# A minibinder and its variants against a peroxisomal enzyme domain

The target is the peroxisomal multifunctional enzyme type 2-like N-terminal domain-containing protein from Pentapetalae.

Target sequence: MGQTSDFDPNLLISHKFPEVAHSYSERDVILYALGVGACARDAVDENELKYVYHEDGQQFIQVLPTFAAVFAVASFDFQLPGLEYDPRLLLHGQQYIEIHKSFPSSGCIQNKASISGLHDKGKAAIVEIEIESYEKESGELLCKNRMTTYLRGAGGFSKSSEPYSYSKYPNQPVSAVKVPKSQPFVVFGDCTQPSQACNIYYYFLIEMIPRWRTHTYTDILQHLL

Starting minibinder: GIRVYYFLVKFPDEDGEENEIRVKVEVTDDGTRINILVDVDNPKNALLALPVGLALAGYAIRQ

Folding the sequences together gives this model.
């Protein structure tokens, strides 16, 4: 029936998550770049090759900025104090990424997580988590991720006449951001194909989110398409 | 300068209903911001949003 009477949304919102370190190698960077389609059209295109190869050594490759998403999913322990949920019913939803500085080809990242949004949708809860990733050696902020998770069965905790809703960014919450339909539209041109989307999902589901490894990517995709 | 890319991906679900993934990429001198959005009231689309959005955002950044 949703949450117990002892759940306090304000305690969850103010919860301090443990800081978590995440290390990555040039191999991780290269695998990610290939997984999102780098060098797929032209294996020797210099504008793309720089993400997977450098003649003077791997330490000189450039990192695709979207690699920031790996920091958010690889190191986060999804403990939500006081909010009962079934991990099997969790769906990763929307993603917001801010990239502040280029990433080194390898290194160690210190992640600081907080709740940036919490919404009662009745039968489900939406939890928005913000992860700030700092380069451990320099202390510089490299990127922020805000992940929206849909927790089926975890709603119903608001006891008022209105659904509970909290957002750290009330003017720009990820769940309410709109993209104008009148803007330039590019849908799966030659650079993005369904097979590449499947490869990214395989990488995230099998290699980066171990608790999802029991679901085959094909089965999940078939249920969604 | 500032580069802004918008992507709208439309696809039918298993019931034939139109669904969409929206991606906004802003590339500025101060950094890059990426929004990968789905209809939060239809969670079936959530599993495609991240892989499709990252592929499109990566494409935009590589241009």
């Amino acid at each position: 029936m949703g949450q117990t009477s002892d759940f306090d949304p304000n305690l969850l919102i103010s919860h301090k998550f443990p800081e978590v370190a995440h290390s990555y190698s040039e191999r991780d960077v290269i695998l990610y770049a290939l997984g999102v389609g780098a060098c797929a059209r032209d294996a020797v295109d210099e504008n793309e090759l720089k993400y997977v190869y450098h003649e003077d050594g791997q330490q000189f490759i450039q990192v695709l900025p979207t690699f920031a998403a790996v920091f958010a999913v690889a190191s986060f322990d999804f403990q939500l104090p006081g909010l009962e949920y079934d991990p099997r019913l969790l769906l990763h939803g929307q993603q917001y990424i801010e990239i502040h500085k280029s990433f080194p080809s390898s290194g160690c990242i210190q992640n600081k997580a907080s709740i940036s949004g919490l919404h009662d949708k009745g039968k489900a809860a939406i939890v928005e988590i913000e992860i700030e990733s700092y380069e451990k050696e320099s202390g510089e902020l490299l990127c922020k991720n805000r992940m929206t998770t849909y927790l089926r069965g975890a709603g119903g905790f608001s006891k008022s006449s209105e659904p509970y809703s909290y957002s750290k960014y009330p003017n720009q919450p990820v769940s309410a951001v709109k993209v104008p339909k009148s803007q330039p539209f590019v849908v799966f041109g030659d650079c993005t194909q369904p097979s590449q989307a499947c490869n990214i999902y395989y990488y995230f589901l099998i290699e980066m989110i171990p608790r999802w490894r029991t679901h085959t990517y094909t089965d999940i995709l078939q249920h969604l398409l | 300068g500032i580069r802004v890319y918008y992507f709208l991906v439309k696809f039918p679900d298993e019931d034939g209903e139109e669904n969409e993934i929206r991606v906004k990429v802003e590339v500025t001198d101060d950094g890059t911001r990426i929004n990968i959005l789905v209809d939060v009231d239809n969670p079936k689309n959530a599993l495609l949003a991240l892989p499709v959005g990252l592929a499109l955002a990566g494409y935009a950044i590589r241009q």

All structures and effects described here come from a structure prediction model rather than from measurement, and real binding may differ.

## The third strand and its preceding loop

The first variant combines N35W and I36Q in the binder's third strand with Y59V in its helix, and it reduces predicted binding. In the starting design, N35 rests against target Y96 and V177, I36 pairs backbone to backbone with target Q95, and Y59 grazes target T192. The variant cannot be placed reliably on the target, and no single change can be blamed.

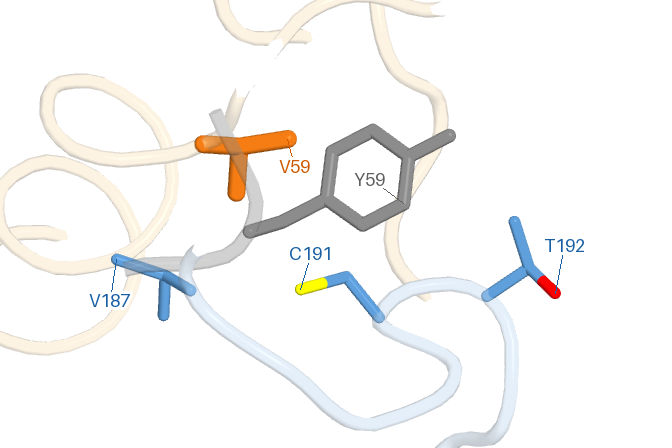
Y59V near target V187, C191 and T192, with the old side chain gray, the new one orange and target residues blue. Each close-up shows one of several predicted models, with close polar atoms joined by dashes; the text counts only contacts that most of the models share.

With L37S, on the same strand, predicted affinity trails that of the starting design, still the incumbent. Leucine lies against target Q94, V174 and V177, whereas the serine variant has no dependable pose. A small polar side chain probably covers those valines poorly.

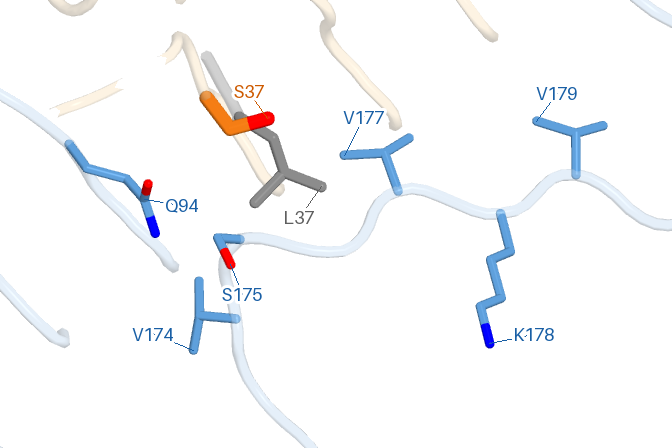
L37S with target Q94, V174, V177 and V179.

Given T32R, in the preceding loop, the model expects greatly improved binding. Both residues contact target I99 and share a backbone hydrogen bond with it, so local contacts do not explain the gain. The binder shifts, however: L8 pairs with the backbone of target V186, while Y6 and F7 meet target F185 and F188. This first-strand engagement may outweigh losses that include the bond from binder V38 to target Q94. T32R is carried forward.

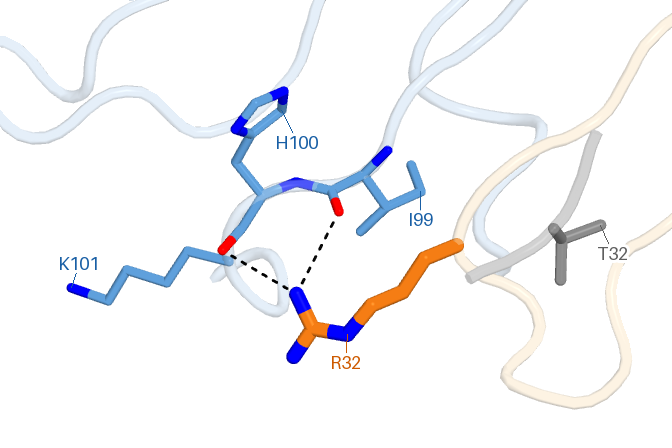
T32R beside target I99, H100 and K101.

## The helix at position 51

For P51S, in the helix, the predicted effect on binding is strongly unfavorable. Proline only brushes target F204 and serine sits more firmly against it, but other contacts disappear: binder L8 leaves target V187, L37 leaves target V179, and K10 loses its backbone bond to target F188.

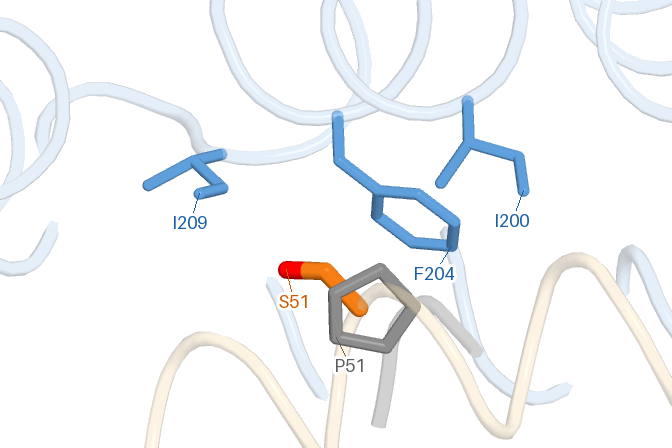
P51S near target I200, F204 and I209.

With P51G, modelled binding deteriorates sharply relative to the incumbent. Glycine skims target I200 and F204, and the same distant contacts go. Both replacements free a backbone that proline constrains, which suggests that its rigidity matters more than contact with target F204.

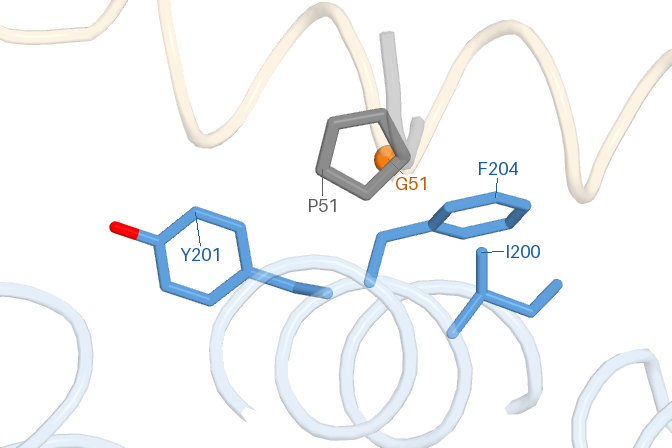
P51G near target I200, Y201 and F204.

## The strands that pair with the target

Y6G, in the first strand, is predicted to bind far more loosely than the incumbent. The backbone bond to target V186 survives, but the ring's contacts with target V179, Q183 and F185 vanish, as does binder K10's pairing with target F188. Strand pairing here seems to need side-chain support.

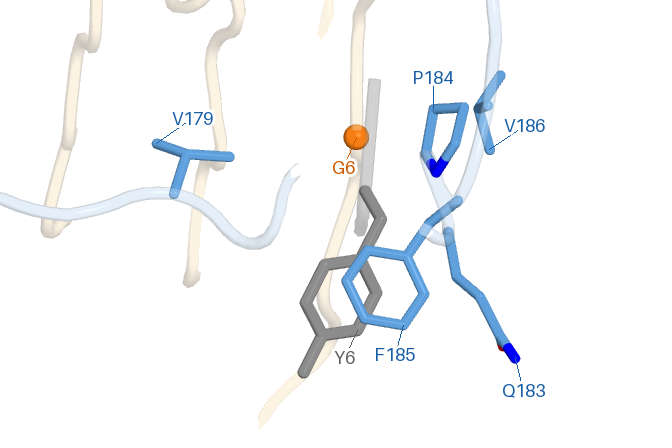
Y6G with target V179, Q183, F185 and V186.

Combining Y6E, the reversion R32T and third-strand R33K greatly reduces predicted binding, leaving no trustworthy pose. The variant gives up both the tyrosine ring and the arginine that helped earlier, while R33 had only glancing contact with target Y96, I97 and E98. The first two changes are the likelier causes, though neither is isolated here.

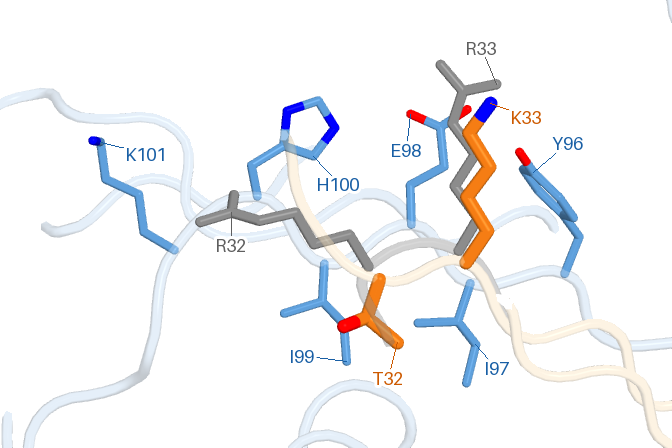
R32T and R33K along target Y96 to K101.

The computed affinity of V38Y, in the third strand, falls far below the incumbent's. Valine pairs with the backbone of target G93; tyrosine loses that bond and merely grazes target Q95, S175 and V177. The binder shifts, taking Y6 and L37 off target V179. The ring is probably too bulky for the paired arrangement.

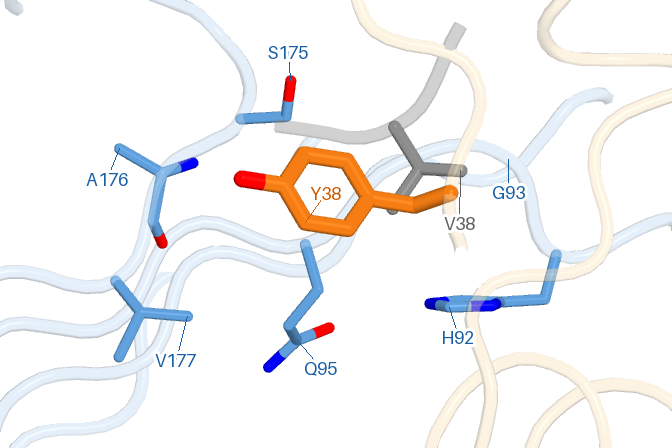
V38Y among target G93, Q95, S175 and V177.

Given I34T, earlier in that strand, the model expects diminished binding. The backbone bond to target I97 persists, but binder R32 stops leaning on target I99. Threonine keeps isoleucine's branching with less hydrophobic surface, which may loosen this end of the strand.

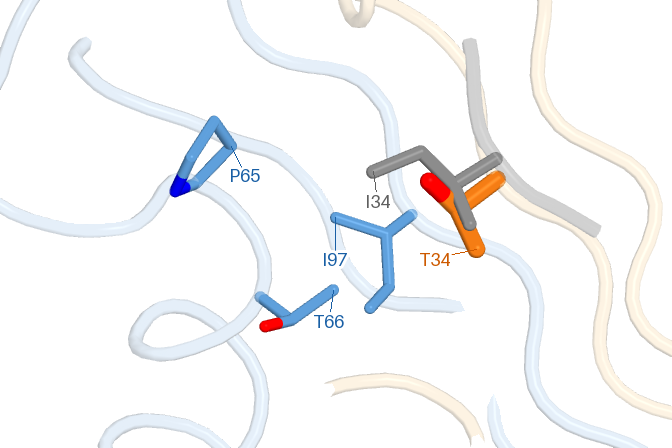
I34T near target P65, T66 and I97.

Together, F11V in the first strand, R32K in the loop and D39A in the third strand are about neutral for predicted binding, and the incumbent stays. Neither residue at 11 holds a lasting target contact, and lysine meets target I99 as arginine did. Alanine still touches target V179, but lacks aspartate's hydrogen bond to it and its contact with target K178. Binder Y6 and L37 also leave target V179, and K10 unpairs from target F188, so those recurring losses may not by themselves explain the earlier setbacks.

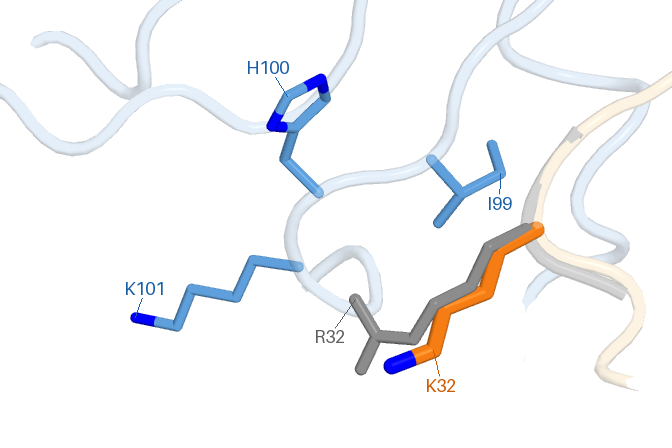
R32K beside target I99, H100 and K101.

## The helix and the third strand

With N35M in the strand and L47K and R62P in the helix, modelled binding deteriorates. Methionine stays against target Q94 and Y96 but loses asparagine's hydrogen bond to Q94. Lysine gives up leucine's hydrophobic contact with target Y217 and I220. Proline forfeits arginine's salt bridge to target E48, hydrogen bond to the G37 backbone and contact with L64; neighbouring binder I61 also disengages. Any of these losses could contribute.

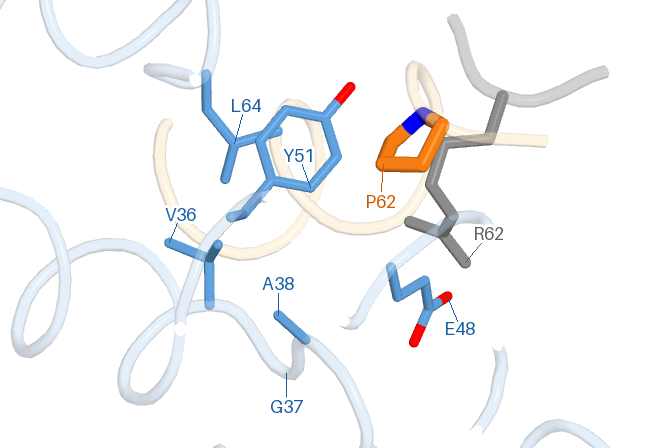
R62P with target G37, E48, Y51 and L64.

I34M is expected to bind more loosely than the incumbent. Methionine keeps the backbone bond to target I97 and adds packing against target P65, T66, I97 and I99, so the local contacts do not explain the decline. Perhaps the strand prefers a side chain that is both β-branched and hydrophobic, which neither methionine nor threonine is.

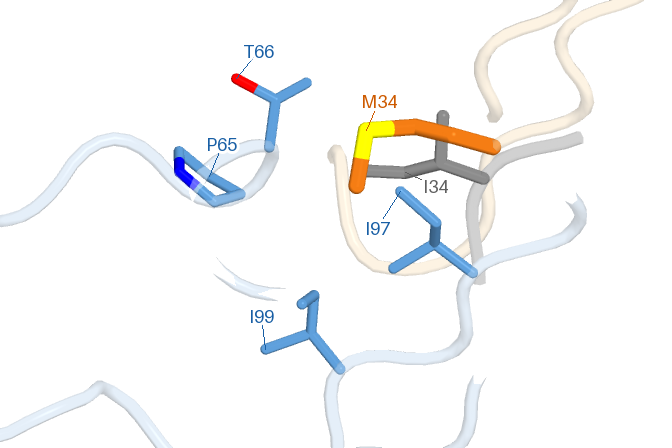
I34M among target P65, T66, I97 and I99.

The combination of R32T with third-strand I36V and L37K cuts predicted binding substantially. Positions 32 and 36 keep their backbone bonds to target I99 and Q95 but lose their packing there. Lysine lies against target Q94, where leucine had covered target V177 and V179. This echoes L37S, although the three effects cannot be separated.

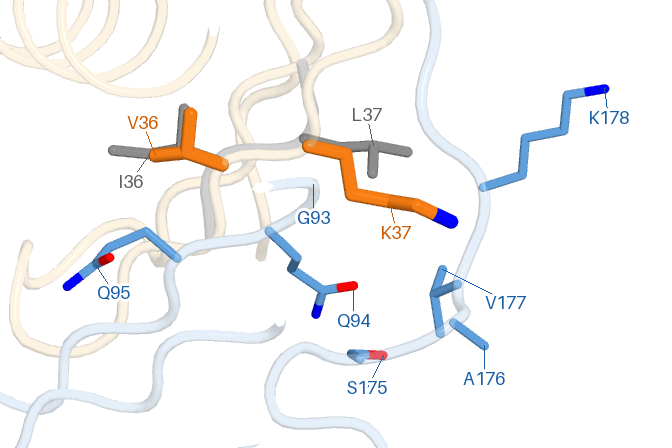
L37K and I36V with target Q94, Q95 and V177.

For V40I, at the end of the third strand, computed affinity trails the incumbent's. Both side chains touch target L91, and the differences appear in the first strand. Binder K10 trades its backbone partner, target F188, for G189 and C191, while Y6 and F7 lose contacts. The extra methyl group may nudge the binder into a less favorable pairing.

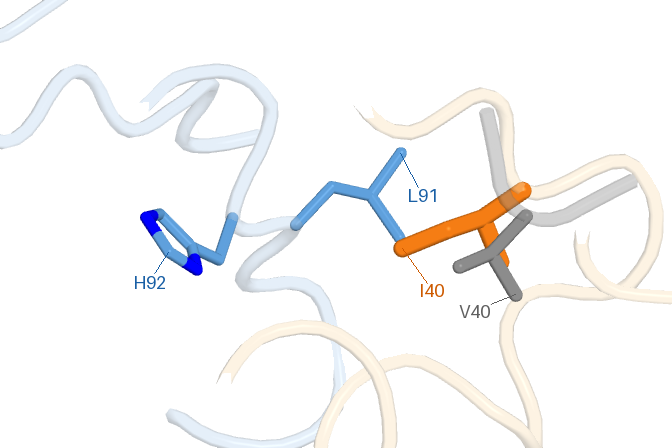
V40I beside target L91 and H92.

Given R32T, V38I and L47Y together, the model expects improved binding, and this variant becomes the incumbent. Threonine retains only the backbone bond to target I99. Isoleucine, β-branched like valine, preserves the pairing with target G93. Tyrosine rests on target I220, without leucine's contact with target Y217. Along the helix, binder P51, V52 and R62 gain packing against target L205, Y201 and G37, respectively. A better-seated helix is a plausible explanation, but no one change can take the credit.

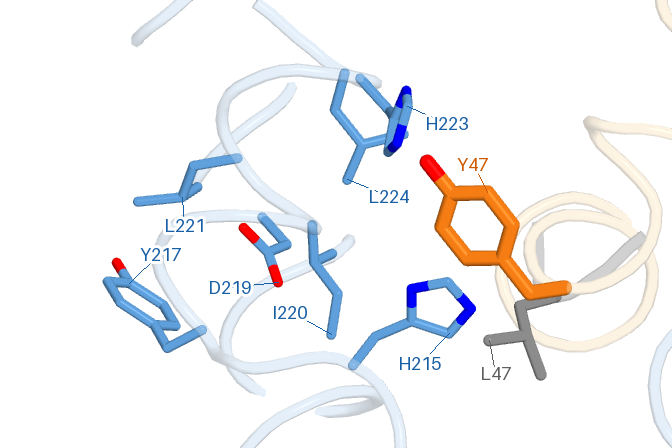
L47Y near target Y217, I220 and L224.

For G58S, in the helix, the predicted effect on binding is favorable, and the change is kept. Glycine only brushes target Y32, V36 and T66, whereas serine settles against V36. Filling that small gap, and perhaps steadying the helix, seems to outweigh lost contacts with target L91, V73 and L64.

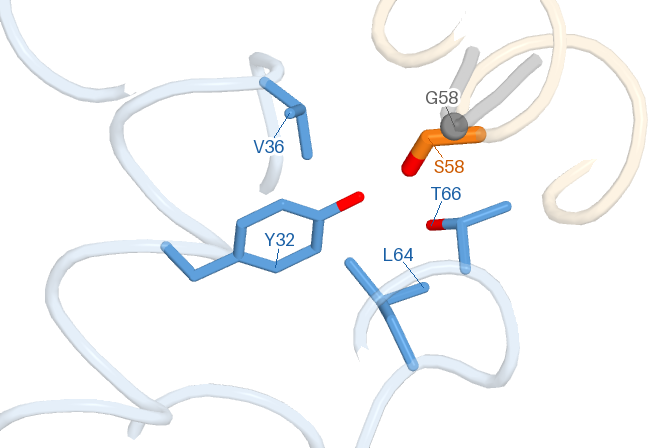
G58S among target Y32, V36, L64 and T66.

## The interface as a whole

The best design carries V38I, L47Y and G58S, with threonine restored at 32, and is predicted to bind far better than the start, in a confidently modelled pose.

Final sequence: GIRVYYFLVKFPDEDGEENEIRVKVEVTDDGTRINILIDVDNPKNAYLALPVGLALASYAIRQ

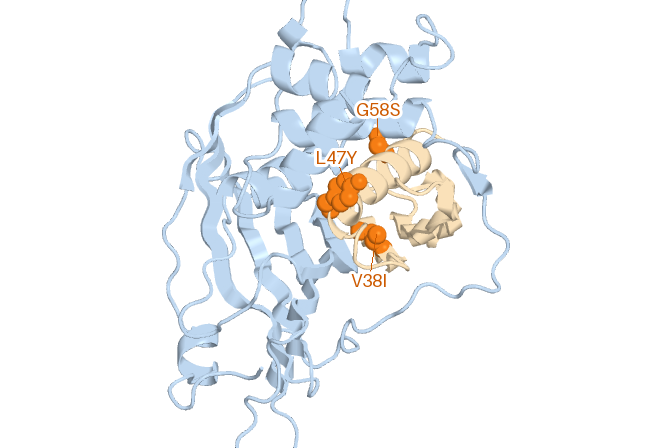
The final complex, with the target pale blue, the binder pale orange and side chains that differ from the start as orange spheres.

The predictions favor a binder that pairs with two target strands. Binder positions 32, 34, 36 and 38 bond to the backbone of target I99, I97, Q95 and G93, while positions 6, 8 and 10 pair with target V186 and F188. The preferred side chains are tyrosine at 6, isoleucine at 34, leucine at 37, valine or isoleucine at 38, and valine at 40. Arginine at 32 helps greatly in the starting background, but the best design does without it.

In the helix, they favor proline at 51 and serine over glycine at 58. Less certainly, since the evidence comes from combined changes, they favor a large hydrophobic or aromatic residue at 47 facing target I220, and arginine at 62 facing target E48. They argue against stripping the side chain from 6, putting a polar residue at 37, enlarging 40, forcing a ring into 38, or making the backbone flexible at 51.